How does a small protein hold on to a patch that is greasy in the middle and charged around it? The site lies in loops of a pentapeptide repeat-containing protein from Corynebacterium variabile. Proline, phenylalanine, leucine and valine side chains offer oily surface, while aspartates, an arginine and exposed backbone groups ask for polar partners. A binder has to satisfy both at once. The binder here is a nanobody, a single antibody domain, numbered straight along its chain. Every structure and every binding effect below is computed; plausible as they may be, none has been measured.

Target sequence: MTIRTHHAGAPFVGLDLSGADFTTVDLRPFADTSDLPSGDRLIRADFTSTRLHKARFIGVRAPRAIFDQADLTDADCTGADFTQTYAPAAKFTRADLTDADFTGADLTGADFTDATVTGADFTDAYLAGATGLDRT
Starting binder sequence: QVQLVESGGGLVQAGGSLRLSCAASGSSSVFYIMGWYRQAPGKQRDFLAVILLDGRAIYADSVKGRFTISRDNAKNTAYLQMNSLKVEDTAVYYCAARESPDTTTIYWGQGTQVTVSS

Co-folded model of the target and the binder:
């Protein structure tokens, strides 16, 4: 894995976007139209190491987004589409994940301490090393 | 050497409007993301808004509906239109920009003061 794959078409890496409201933002993969050949390449939204404290992802469409080591502490993710996301070591501490869809997500080592997971769907998710889900 | 220079700050009455500008100079033709942050006395720097190269904008919940970010790529300039200003909007406003998705470098301006009086 080269550093370029973390940054291609994905301007959020490492930013502080605490309090950001993504509720109406479409985060589905999009075509990379910069200086590349034909549009067969899709770019995933990349929040690697992004600070997202208290961010609002209510009902967001973010399938296949990258949250590797992202910090969503206290975020409102109610009803979010996080299907097939890559989110190892992501922090969802005290996040509201009511009805969030993590189907097929990689949540290896993710932290759900004190998160609300009522109705959340973890079908086929990879949860090795995840914490905070067994205490409620 | 990339430089970001904010302008348009000043004193305004509550309910009023201001438009901030952030002019980028000193190199690259592409800023993948440009944004605005603010810092009130005694507080941490708060995120306000960012705008992507393709025009998608993301706002902090606290200013959504009152603030509008825009950009002019030909001028390498970002703008923040601030309407319905409140006393709690008083702060130093900073522009930030990331030149390329292949770098983690974030450039910051020196800041411009906005003071909202009641």

How does the starting nanobody meet this surface in the model? Its Ile33, Leu52, Ile58 and Ile106 cover the target's Pro11, Phe12, Leu15, Phe22 and Val25, with Phe47 and Val50 on Leu17. Around them, binder Lys64 pairs with target Asp21, binder Asp61 pairs with target Arg56, and the side chains of binder Tyr37 and Arg98 hydrogen-bond to target backbone. This nanobody is the current lead, and each mutant below changes one residue of whichever design leads at the time.

Leu52, in the second CDR, lies against target Pro11 and Phe12. Is the binder a worse one after L52F than the current lead is? Yes, it is predicted to bind much worse, so the lead stands. The model finds no placement it trusts, leaving no new contacts to read. Phenylalanine is just as oily but larger, so a likely reason is that the space beside Pro11 and Phe12 doesn't admit the ring.

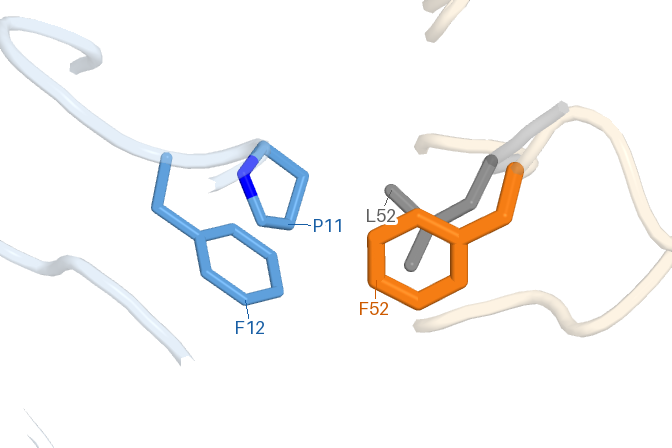
L52F with target Pro11 and Phe12; the old side chain is gray, the new one orange and the target's residues blue. These views use one predicted model apiece and draw its polar contacts as dashes; the discussion ignores those that don't recur across predictions.

Ile33, in the first CDR, touches target Pro11, Phe12 and Leu15. What would you expect if I33T were applied to the binder and tested against the target? Expect much weaker binding, according to the prediction; the lead is unchanged. No reliable pose comes back for the mutant. Threonine is smaller and carries a hydroxyl, so it probably gives up oily contact with three greasy neighbors.

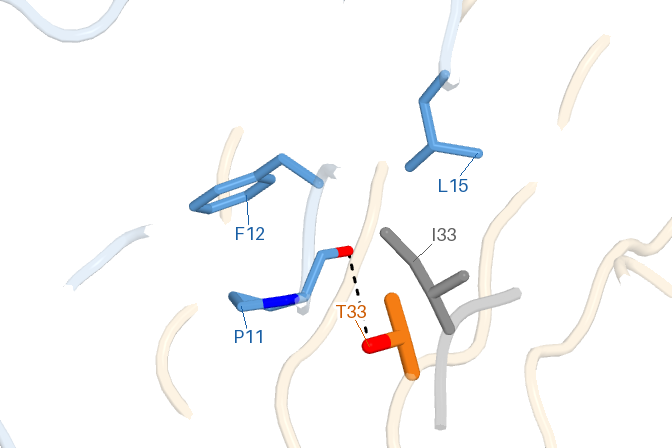
I33T with target Pro11, Phe12 and Leu15.

Ile58, at the far end of the second CDR, sits among target Phe12, Phe22 and Val25. Is I58D something you'd regret ordering, binding-wise? Probably: predicted binding gets much worse, and the lead is kept. The complex can't be placed with confidence. Aspartate puts a negative charge among oily side chains, with the target's own Asp21 nearby, which plausibly accounts for the loss.

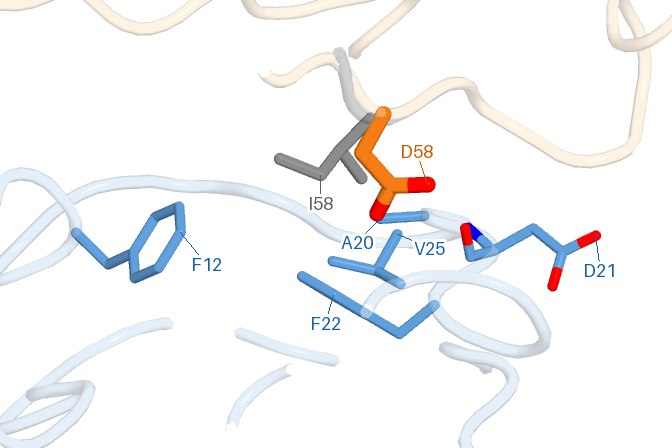
I58D, laid onto the earlier design's pose, with target Phe12, Ala20, Asp21, Phe22 and Val25.

If a negative charge is one test of that pocket, a positive one is another. What does I58R do to affinity for the target, given that Ile58 touches Phe12, Phe22 and Val25? It lowers it a great deal, by prediction, and the lead remains. Again the model offers no dependable pose. Arginine is long and charged, and any attraction to nearby acids apparently doesn't repay the loss of a compact oily side chain.

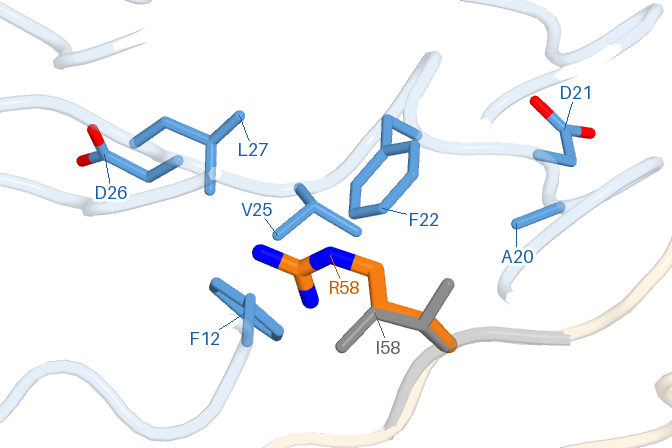
I58R, laid onto the earlier design's pose, with target Phe12, Ala20, Asp21, Phe22, Val25, Asp26 and Leu27.

Now remove the charge but keep some polarity. Is the nanobody a worse binder after I58T, which replaces the same isoleucine facing Phe12, Phe22 and Val25? Yes, much worse in the prediction; the lead carries on unchanged. The interface is not modelled with any certainty. Threonine branches near the backbone as isoleucine does, but it is shorter and partly polar, so it likely fills the oily pocket poorly.

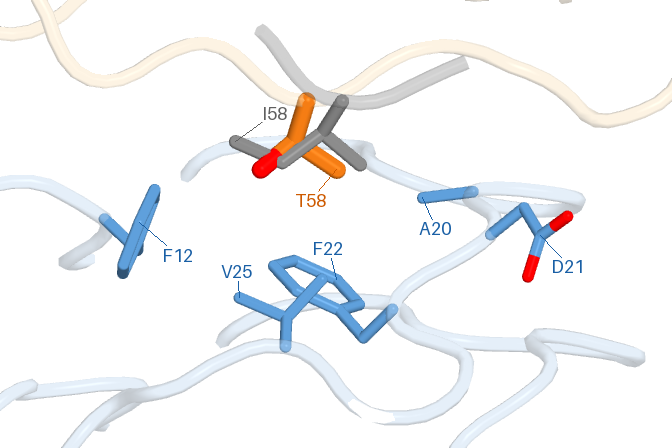
I58T with target Phe12, Ala20, Asp21, Phe22 and Val25.

Ile106, in the third CDR, rests on target Leu15. What would you expect if I106R were made and the binder tested against the target? Expect far weaker binding, the model says, and no change of lead. It yields no pose worth interpreting. The plain inference is that a charged side chain is a poor partner for leucine.

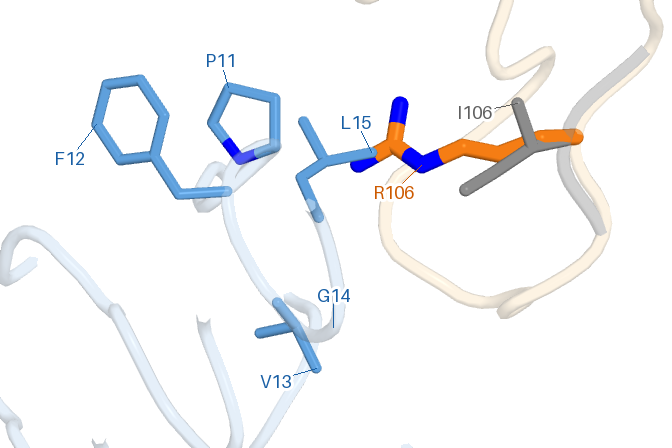
I106R, laid onto the earlier design's pose, with target Pro11, Phe12, Val13, Gly14 and Leu15.

Back to Ile58 and its neighbors Phe12, Phe22 and Val25. Leucine has the same atoms as isoleucine, branched one carbon further out. Is I58L something to regret ordering? Probably; predicted binding gets worse, though the drop is smaller than for the charged and threonine versions, and the lead is retained. The mutant's pose is too uncertain to list contacts. Since oiliness is preserved, the shape of the side chain seems to matter here too.

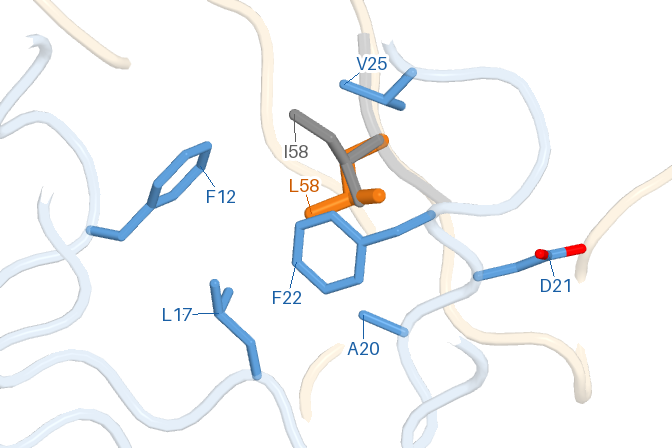
I58L with target Phe12, Leu17, Ala20, Asp21, Phe22 and Val25.

Aromatic rings often sit well against phenylalanine, and this pocket has two. So what does I58Y do to affinity for the target, in place of an isoleucine touching Phe12, Phe22 and Val25? It lowers it sharply, by prediction, and the lead is not replaced. No credible arrangement emerges from the model. Tyrosine is bulkier and carries a hydroxyl; either could explain a poor fit in a space that holds isoleucine.

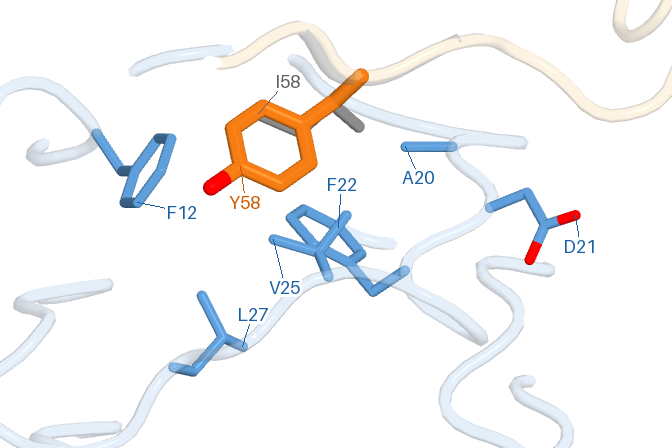
I58Y, laid onto the earlier design's pose, with target Phe12, Ala20, Asp21, Phe22, Val25 and Leu27.

Asp102, in the third CDR, makes only a marginal contact with target His7. Is the binder worse after D102L than the current lead? No, it is predicted to bind about the same, and since it brings no gain, the lead stays. Leu102 has the same slight contact with His7. A residue this loosely engaged probably has little influence, whether charged or oily.

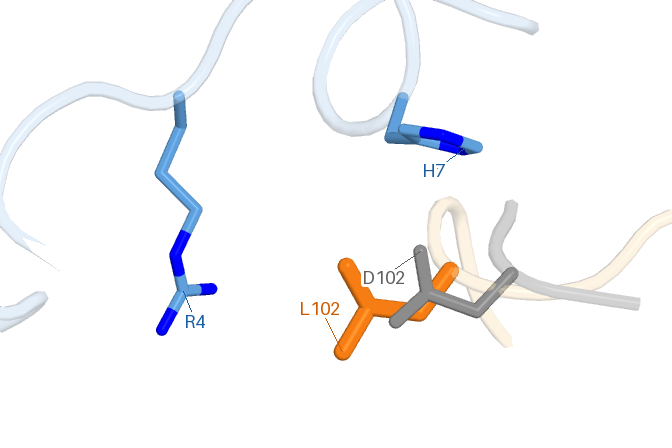
D102L with target Arg4 and His7.

Return to Ile33, which touches target Pro11, Phe12 and Leu15. What would you expect if I33R were applied and the binder tested against the target? Expect much weaker binding, as modelled, with the lead left in place. The predicted complex is too unsure to show what Arg33 touches. Like threonine here, arginine brings polarity to an oily spot, and it adds a full charge as well.

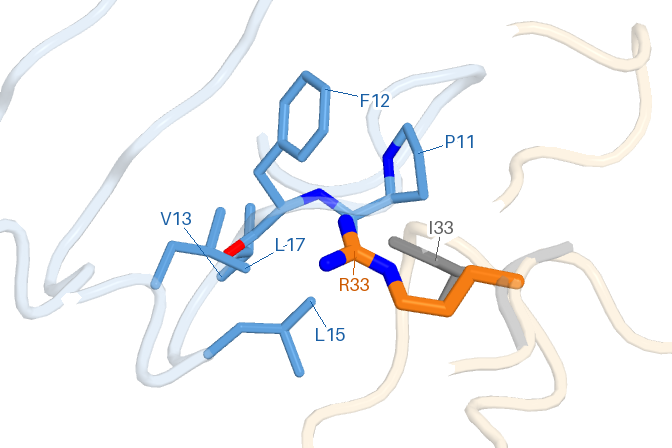
I33R, laid onto the earlier design's pose, with target Pro11, Phe12, Val13, Leu15 and Leu17.

The same position can also be changed without losing any oiliness. Is I33L, which swaps one branched hydrocarbon for another against Pro11, Phe12 and Leu15, something you'd regret ordering? No; predicted binding improves, and this mutant becomes the current lead. Leu33 keeps all three contacts, and the neighboring binder Tyr32 now reaches target His7. The shift in branching may suit this surface slightly better, and the added tyrosine contact may help.

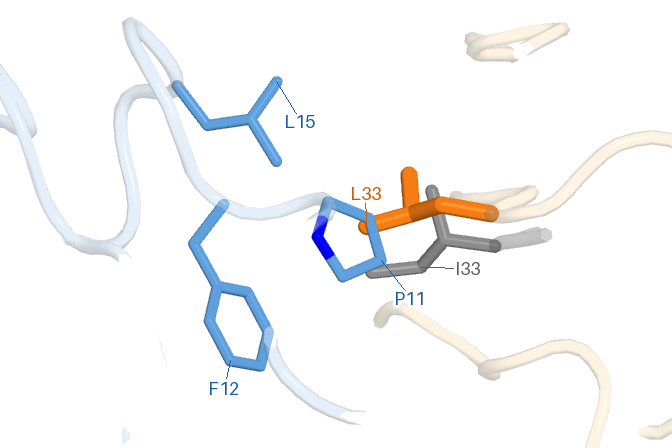
I33L with target Pro11, Phe12 and Leu15.

With Leu33 in place, consider Ile58 once more, still near Phe12, Phe22 and Val25. What does I58M, an oily and flexible replacement, do to affinity for the target? It lowers it greatly in the prediction, so the Leu33 design stays in the lead. The model commits to no clear pose. Methionine is unbranched, so it probably fills the pocket differently from isoleucine; being oily is evidently not enough.

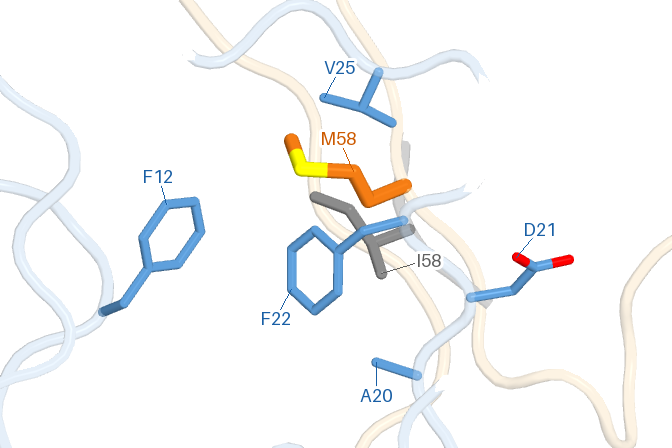
I58M with target Phe12, Ala20, Asp21, Phe22 and Val25.

Leu52 lies on target Pro11 and Phe12, and a larger side chain has been tried there. Is the binder worse after L52V, a smaller one? Yes, predicted binding is worse, and the lead holds. Val52 keeps only a faint touch on Phe12. Elsewhere, Tyr32 loses His7 and Ile58 loses Val25. Valine is probably too short to cover the oily surface that leucine does.

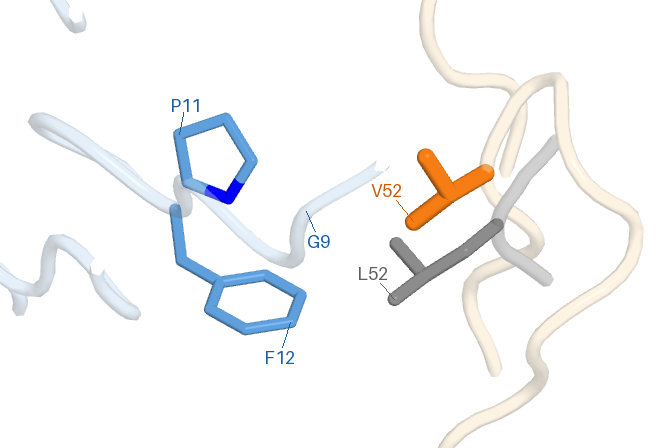
L52V with target Gly9, Pro11 and Phe12.

Binder Arg56, in the second CDR, hydrogen-bonds to the backbone of target Asp26 and lies against Phe30. What would you expect if R56L were made, giving up that hydrogen bond for an oily side chain? Expect much stronger binding, by prediction; this mutant takes over as the current lead. Leu56 now meets target Val25, while Ile58 lets go of Phe12. An oily match with valine is a plausible part of the reason, but this modest exchange of contacts doesn't explain so large a gain.

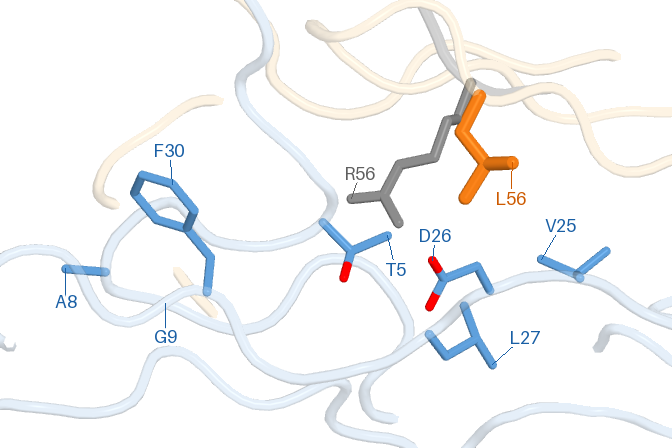
R56L with target Thr5, Ala8, Gly9, Val25, Asp26, Leu27 and Phe30.

Tyr59, next to the pocket-filling Ile58, hydrogen-bonds to target Asp21, backbone to backbone. Is Y59F, which removes only the side chain's hydroxyl, something you'd regret ordering? Not really; predicted binding is about unchanged, and the lead stays as it was. Phe59 makes the same backbone hydrogen bond. That contact doesn't rely on the side chain, so losing the hydroxyl likely costs little.

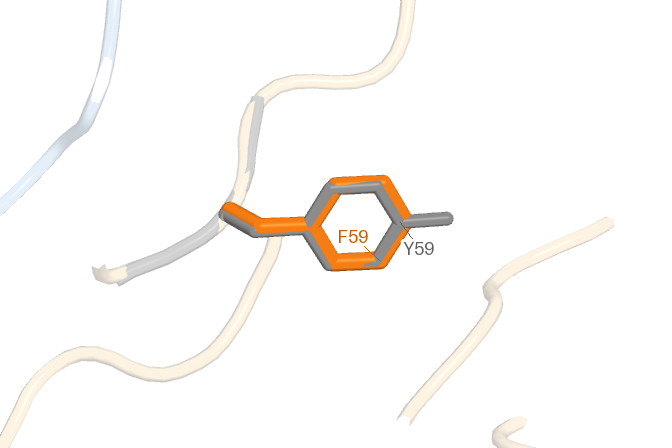
Y59F, with no target residue close enough to be drawn.

Which design ends up ahead? It is the starting nanobody with I33L/R56L, predicted to bind far better than the start.

Final binder sequence: QVQLVESGGGLVQAGGSLRLSCAASGSSSVFYLMGWYRQAPGKQRDFLAVILLDGLAIYADSVKGRFTISRDNAKNTAYLQMNSLKVEDTAVYYCAARESPDTTTIYWGQGTQVTVSS

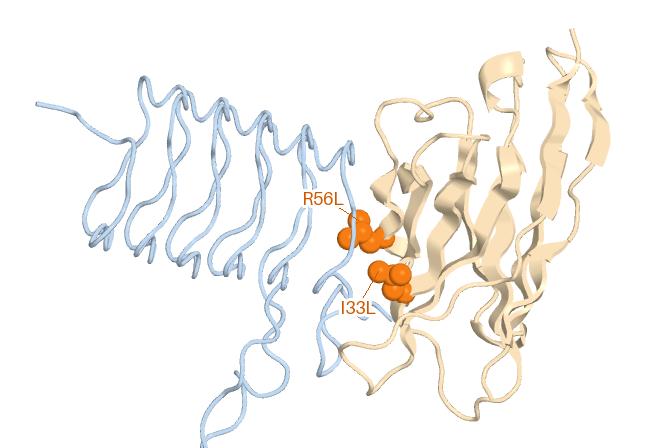
The whole final complex, target pale blue and binder pale orange, with the side chains that differ from the start as orange spheres.

What, then, does this target want from a binder? The predictions favor an oily core of well-fitted side chains. At position 33 they favor leucine over isoleucine, and disfavor threonine and arginine. At 52 they favor leucine, with phenylalanine and valine both falling short, so size matters in both directions. Position 58 is the strictest: isoleucine beats every replacement tried, whether charged, polar, aromatic or simply a different oily shape. At 106, keep an oily residue facing Leu15 and avoid arginine, the only alternative tested. At 56, leucine is strongly favored over arginine, though the contacts leave the size of that gain unexplained.

Positions 59 and 102 tolerate the one change each received, so they look like places to adjust other properties. Around the core, the final model keeps Lys64 on target Asp21, Asp61 on target Arg56, and Tyr37 and Arg98 on target backbone. None of these was varied, so keeping them is a sensible default rather than a tested lesson.